The target is proteinase inhibitor I13 from Mesangiospermae.

Target sequence: MFFNKQARMSTDCQGKSSWPELVGARGEAAATRIEEENPRVDAIVVVEGRDSVITDFRCDRVWVWVNSNGVVVRRPFIG

Starting antibody Fv, numbered sequentially along each chain: VH: QVQLVQSGAEVKKPGASVKVSCKAFGYTFTRHKIHWVRQAPGQGLEWVGWIKPSNGYPNYAQKFQGRVTMTRDTSISTAYMELSRLRSDDTAVYYCARDNRQDAAFDIWGQGTMVTVSS VL: DIQMTQSPSSVSASVGDRVTIACRASESVSSKLNWYQQRPGKAPQLLIYAASLLQSGVPSRFSGSGSGTDFTLTINSLQPEDFATYYCQQDSDFPFTFGGGTKLEIK

Modelled complex:
Amino acid sequence: MFFNKQARMSTDCQGKSSWPELVGARGEAAATRIEEENPRVDAIVVVEGRDSVITDFRCDRVWVWVNSNGVVVRRPFIG
Amino acid sequence: QVQLVQSGAEVKKPGASVKVSCKAFGYTFTRHKIHWVRQAPGQGLEWVGWIKPSNGYPNYAQKFQGRVTMTRDTSISTAYMELSRLRSDDTAVYYCARDNRQDAAFDIWGQGTMVTVSS
Amino acid sequence: DIQMTQSPSSVSASVGDRVTIACRASESVSSKLNWYQQRPGKAPQLLIYAASLLQSGVPSRFSGSGSGTDFTLTINSLQPEDFATYYCQQDSDFPFTFGGGTKLEIK
């Protein structure tokens, strides 16, 4: 199997992989919904402009980017 | 203070099961995966699997699939690992460890539980 | 499974020395490489994660480098408390695997 240079695929990237419908939701509620819909992932709330994250790709992680008011500002997806 | 405290040493006969507990203190138990890692006497470290305390979802190393069960009780912030059909080469110290949420680096470890399997 | 090979298996050094420990993965793990210190009779302790990031509370004399398959842990100005066994661990693919360890002995 060949890996795409722009995205890494592995046997661990199963289930729902993107949650564009959660933009505008509260971060904690979004994280809960994500883990309900794909129990393999950790949904981690991070504050845009304040927090820094590891920039690697992981099939078991979803970054939930929120503004200072805790509102989701980016589409959550596996990475 | 953040810590993981494990149950005491166990001595078992081949064919039996053992259940080790790991109680979390000082942090939100459901925010971090709990990993289990074992170390046979005089040997290196071997990953057994993890559990997500938030939903109870486990992921086991294939070597242990079918013999290991990981569970948790969020009301007492405790994770469990049960290993069945024990054999002598399961003799090891079993550690629980918390990951650092962003990846699978283990930033807090329990003190370890010695499990001895002898006939 | 990704095999992690550490070298040397043991090293003797004096206080104040610079020590390097190598870790090689059988296939690329990108930067998904962690380092642990284990003192005799104790649980491991995290030193370095993501190949080069220093864990909170770890002295700055510890550093990590590398990516892909070849990684190095460096201890600058070795101290008596650094007597321990050091393990690398990849978290790129399941099962997560550890190197065989490097025992550091203080002369």

Every structure and binding outcome here is a computed prediction, not a measurement.

Problem: If the starting design carried light chain D to N at position 91 and S to D at position 92, would it lose grip on the target?

Solution: No, its predicted grip tightens, and this variant becomes the current lead. Light N91 gives up a salt bridge to target R58 but keeps the backbone hydrogen bond. Light position 92 has no stable contact before or after. Heavy K33 gains a salt bridge with target D60, which may help, though neither mutation can be credited alone.

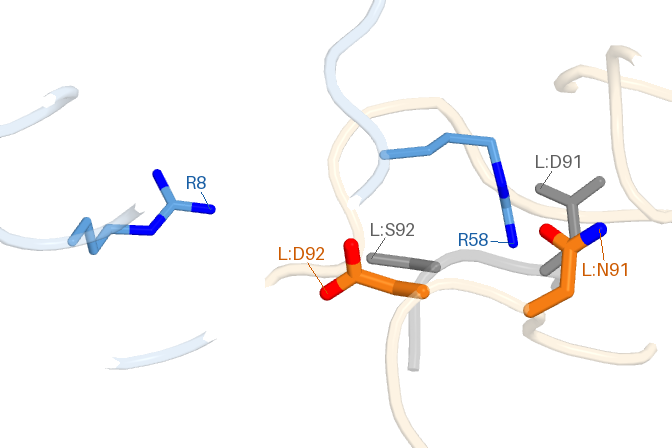
Light D to N at position 91 and S to D at position 92, with old side chains in gray, new ones in orange and target R8 and R58 in blue. These views use one predicted model apiece and draw its polar contacts as dashes; the discussion ignores those that don't recur across predictions.

Problem: Is heavy chain A to D at position 104 a gain, a loss or neutral for binding?

Solution: A large predicted loss. Heavy A104, in CDR-H3, only grazes target R58, and with aspartate the antibody cannot be placed reliably on the target. The added bulk or charge may be hard to accommodate.

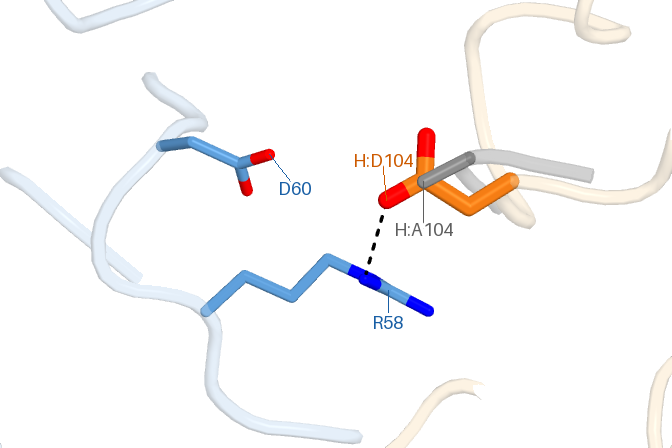
Heavy A to D at position 104, with target R58 and D60.

Problem: Could heavy chain K to Q at position 52 and Y to V at position 57 weaken the interaction?

Solution: Yes, they are predicted to weaken it greatly, leaving no dependable binding pose. In the current lead, heavy K52 forms salt bridges with target E35 and D42 and hydrogen bonds to the backbone of P39 and V41. Heavy Y57 rests against target P39 and R40 and hydrogen bonds to the latter. Glutamine lacks the charge and valine the broad ring, so either CDR-H2 mutation could be responsible.

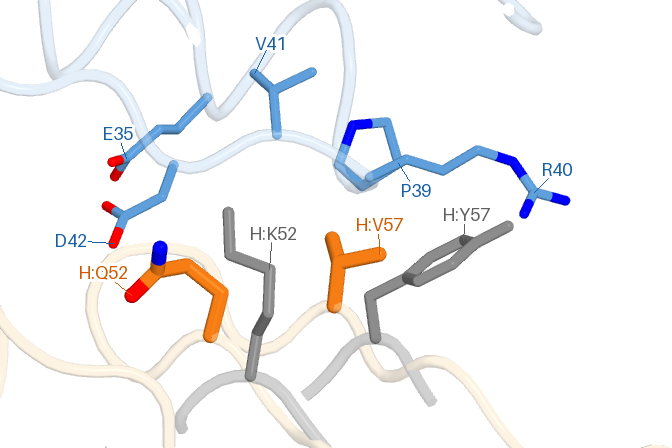
Heavy K to Q at position 52 and Y to V at position 57, with target E35, P39, R40, V41 and D42.

Problem: What do heavy chain Q to P at position 102 and light chain F to Y at position 94 do to binding?

Solution: They leave predicted binding about unchanged, so the current lead stays. Like glutamine, heavy P102 lies against target I44 and W63 and makes a backbone hydrogen bond to R61. Light Y94 turns a faint contact with target D60 into a hydrogen bond, and light S28 gains a backbone hydrogen bond to target K5, with no clear net benefit.

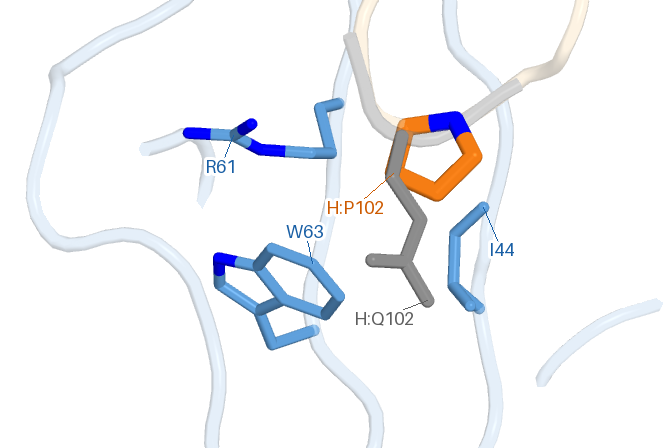
Heavy Q to P at position 102, with target I44, R61 and W63.

Problem: What does heavy chain D to T at position 103 do to affinity?

Solution: It raises predicted affinity sharply, making this the current lead. Heavy D103 only brushes target I54 and R58, whereas threonine makes a backbone hydrogen bond to R58. Removing a charge that has no salt bridge partner may let CDR-H3 settle more comfortably. The gain comes even though heavy Q102 loses its packing against target I44.

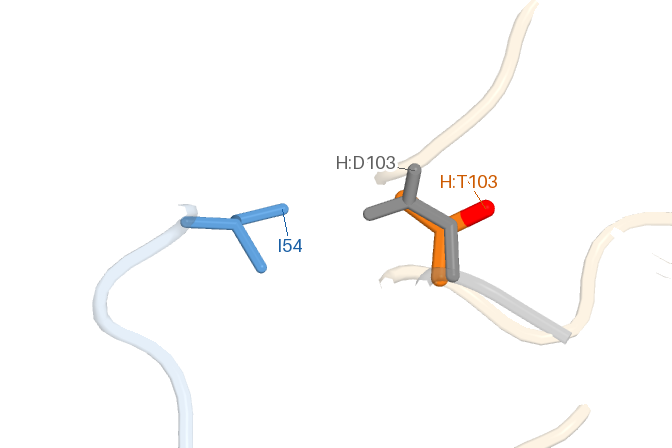
Heavy D to T at position 103, with target I54.

Problem: Do heavy chain T to A at position 103 and A to E at position 104 make a better binder?

Solution: No, the prediction is a worse one. Heavy A103 keeps the backbone hydrogen bond to target R58, heavy E104 adds packing and a salt bridge there, and light K32 and N91 gain contacts with the same arginine. But the glutamate also sits near target D60. Repulsion, crowding or the missing threonine may outweigh the additions.

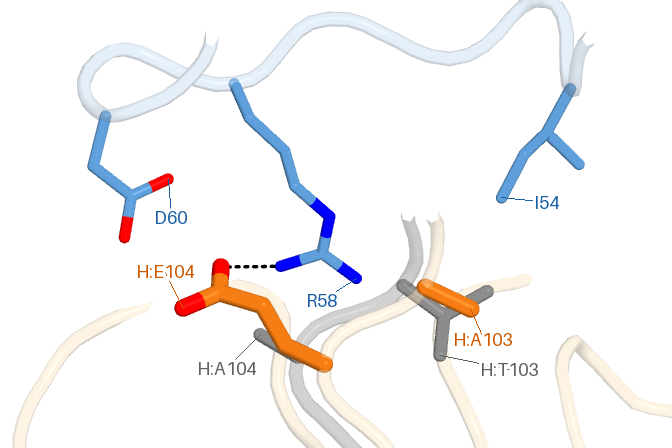
Heavy T to A at position 103 and A to E at position 104, with target I54, R58 and D60.

Problem: With heavy chain N to A at position 55 and light chain K to M at position 32, would the antibody lose grip?

Solution: No, its modelled grip stays about the same, and neither mutation is kept. Heavy A55 loses marginal contacts with target E35 and P39. In CDR-L1, light M32 still lies against target D56 and trades a hydrogen bond to the backbone of target F57 for packing on R58. Heavy K33 loses its bridge to target D60, and heavy Y57 lets go of target R40. These changes may be minor or may cancel.

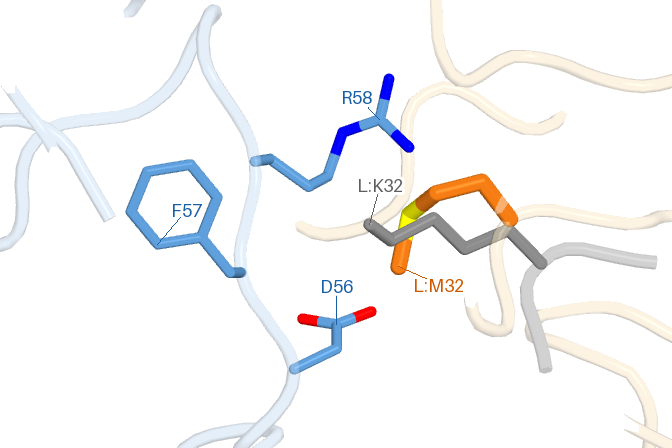
Light K to M at position 32, with target D56, F57 and R58.

Problem: Do light chain A to L at position 50 and F to R at position 94 count as a gain, a loss or neutral?

Solution: A predicted loss. In CDR-L2, light A50 skims target I54, while leucine presses against target D56. Light R94 loses the phenylalanine's slight contact with target D60 and finds no lasting partner. A greasy group beside an acid could be costly, as could an unpaired arginine, but this trial cannot separate them.

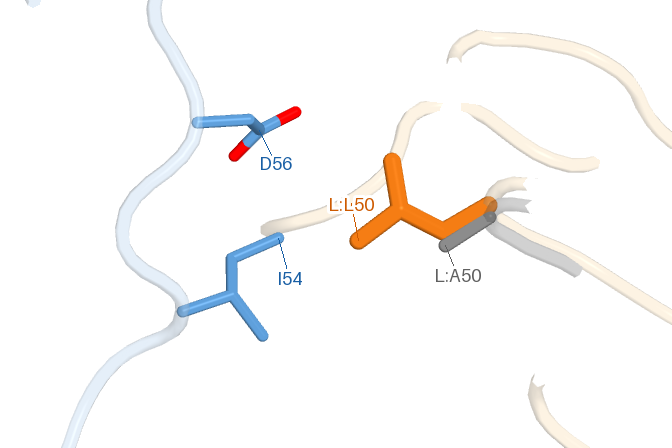
Light A to L at position 50, with target I54 and D56.

Problem: Could heavy chain R to G at position 31 and Y to P at position 57 weaken the interaction?

Solution: Yes, they are expected to weaken it. Heavy position 31, in CDR-H1, goes from no stable contact to grazing target D42. Heavy P57 loses all the tyrosine's contacts with target P39 and R40. Heavy K52 also loses its bond to target P39, and heavy K33 its bridge to target D60, although heavy N55 gains a hydrogen bond to the backbone of target E35. The missing ring is a plausible cause, but both mutations could alter loop shape.

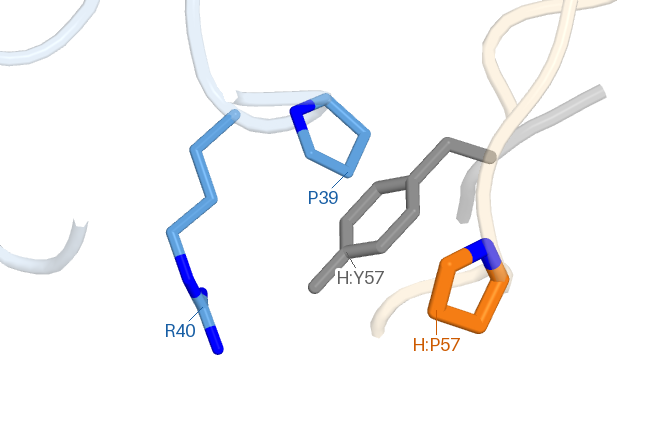
Heavy Y to P at position 57, with target P39 and R40.

Problem: How does heavy chain A to R at position 104 affect binding?

Solution: It impairs predicted binding. Alanine scarcely reaches target R58 and D60, while arginine packs against R58 and forms a salt bridge with target D42. Those contacts do not explain the loss. Since both charges fare poorly here, limited room is a reasonable inference.

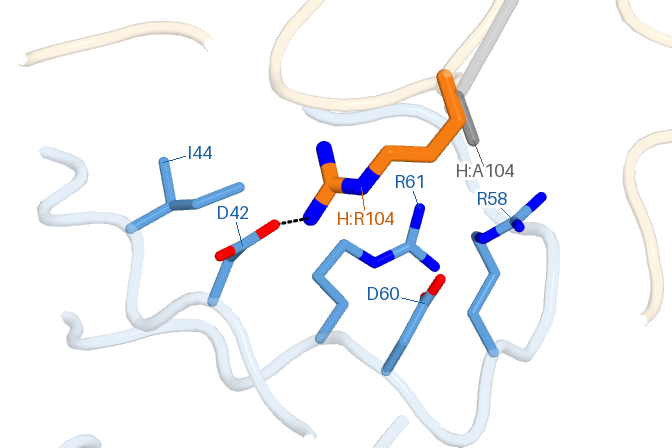
Heavy A to R at position 104, with target D42, I44, R58, D60 and R61.

Problem: What do heavy chain T to Y at position 103 and A to Q at position 104 do to affinity?

Solution: They lower computed affinity. Heavy Y103 keeps the backbone bond to target R58 and adds packing on I54. Heavy Q104 lies against target R58 and hydrogen bonds to D60, and light N91 gains a bond to target R58. However, heavy R101 loses its hydrogen bond to the backbone of target A43, suggesting that the extra bulk shifts CDR-H3.

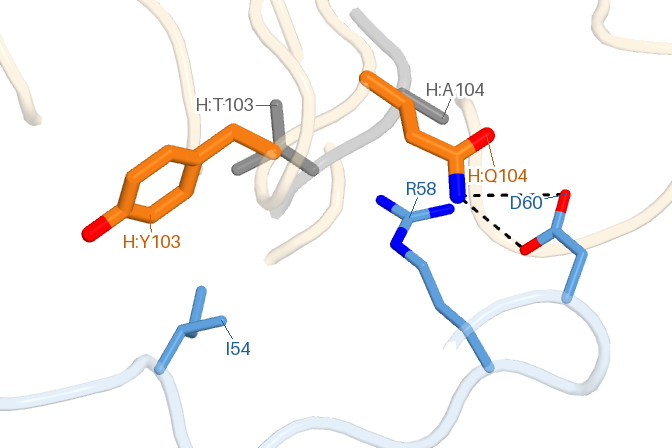
Heavy T to Y at position 103 and A to Q at position 104, with target I54, R58 and D60.

Problem: Do heavy chain N to L at position 55 and Y to F at position 57 make a better binder?

Solution: Yes, they are predicted to, and the pair joins the current lead. Heavy L55 packs against target P39, which asparagine only brushes. Heavy F57 keeps the ring against target P39 and R40 while giving up the hydrogen bond to R40. Better nonpolar cover of the proline may outweigh losing both that bond and the bridge from heavy K33 to target D60.

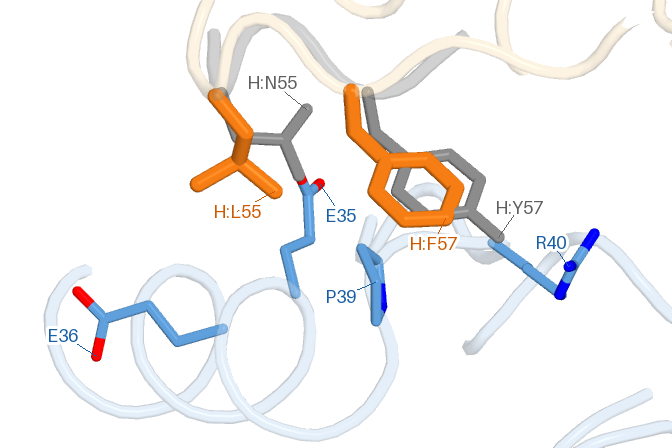
Heavy N to L at position 55 and Y to F at position 57, with target E35, E36, P39 and R40.

Problem: Would heavy chain K to E at position 52 and Q to D at position 102 loosen the antibody's grip?

Solution: Yes, its predicted grip loosens drastically, and the pose changes. Heavy E52 loses the lysine's salt bridges and hydrogen bonds and merely grazes target G24. Heavy D102 leaves target R61 and W63 for a salt bridge with target R33. Repulsion from target E35 and D42 plausibly disfavors the original pose, though both mutations may contribute.

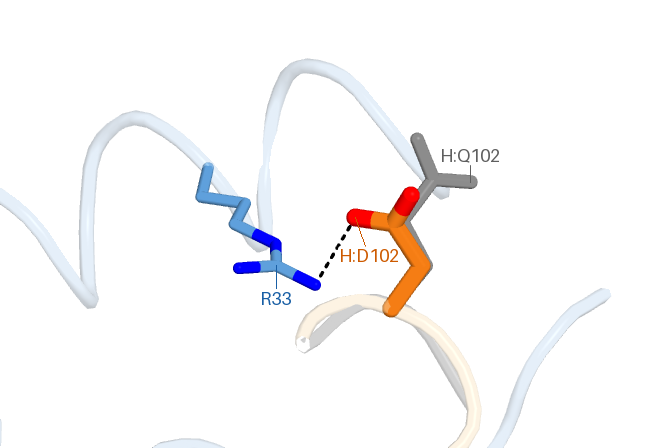
Heavy Q to D at position 102, with target R33 and the old binder laid onto the new pose.

Problem: Are heavy chain S to D at position 54 and light chain F to L at position 94 a gain, a loss or neutral?

Solution: About neutral in the prediction, so the current lead stands. Heavy S54 lightly touches target E35, and aspartate puts a like charge beside it. Light L94 loses a faint contact with target D60, while heavy L55 and F57 stop packing on target P39 and R40, respectively. The contacts do not explain why this is tolerated.

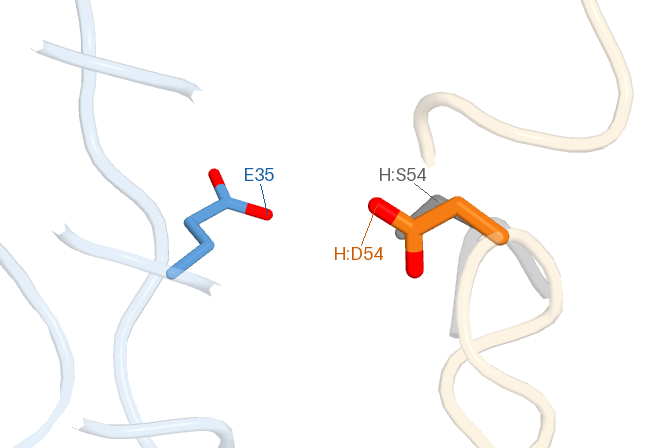
Heavy S to D at position 54, with target E35.

Problem: Could heavy chain W to Q at position 50 and N to K at position 59 weaken the interaction?

Solution: Yes, the modelled interaction weakens. Heavy W50 skims target P39 and R40, heavy N59 skims R40, and neither replacement holds a contact. A new salt bridge between heavy R31 and target E28 does not make up the difference. The tryptophan may support the neighboring loops, or lysine may be unwelcome near the positive target R40.

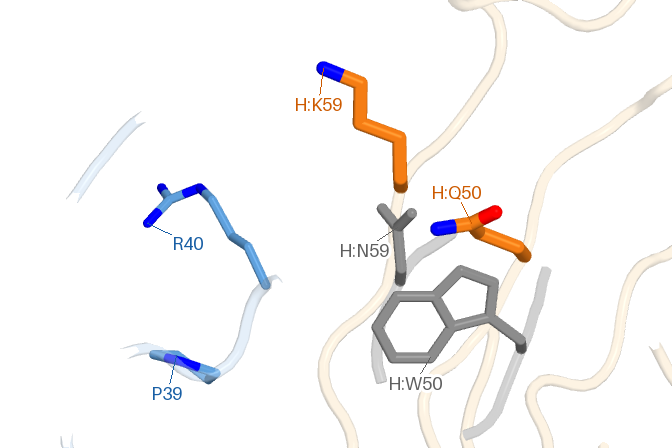
Heavy W to Q at position 50 and N to K at position 59, with target P39 and R40.

The best design overall comes from the twelfth trial and carries light N91 and D92 with heavy L55, F57 and T103. It is predicted to bind far better than the start, with a confidently modelled interface.

Final sequence: VH: QVQLVQSGAEVKKPGASVKVSCKAFGYTFTRHKIHWVRQAPGQGLEWVGWIKPSLGFPNYAQKFQGRVTMTRDTSISTAYMELSRLRSDDTAVYYCARDNRQTAAFDIWGQGTMVTVSS VL: DIQMTQSPSSVSASVGDRVTIACRASESVSSKLNWYQQRPGKAPQLLIYAASLLQSGVPSRFSGSGSGTDFTLTINSLQPEDFATYYCQQNDDFPFTFGGGTKLEIK

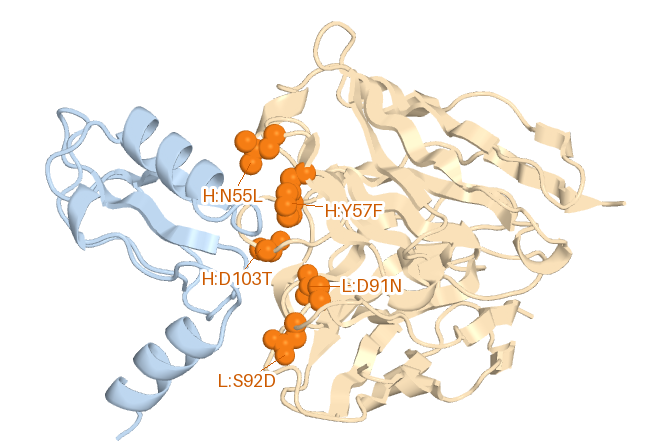
The final complex, with the target in pale blue, the binder in pale orange and side chains that differ from the start as orange spheres.

For this target, the predictions favor positive side chains facing its E35 and D42, supplied by heavy K33, K52 and R101. Over target P39 and R40, they favor an aromatic ring at heavy position 57, best paired with leucine at 55.

Backbone hydrogen bonds carry much of the rest: heavy T103 and light N91 hold target R58, and heavy Q102 holds target R61 while resting on W63. Heavy position 103 does much better with neutral threonine than with aspartate. Light K32 meets target D56 and F57, though methionine appears tolerated there, as does proline at heavy position 102.

The predictions also favor keeping heavy position 104 small, since every variant with a larger residue there fares worse, even when it adds contacts. On the evidence of paired mutations, they argue against removing the positive charge at heavy position 52, losing the ring at heavy position 57, or replacing heavy W50 and N59 together.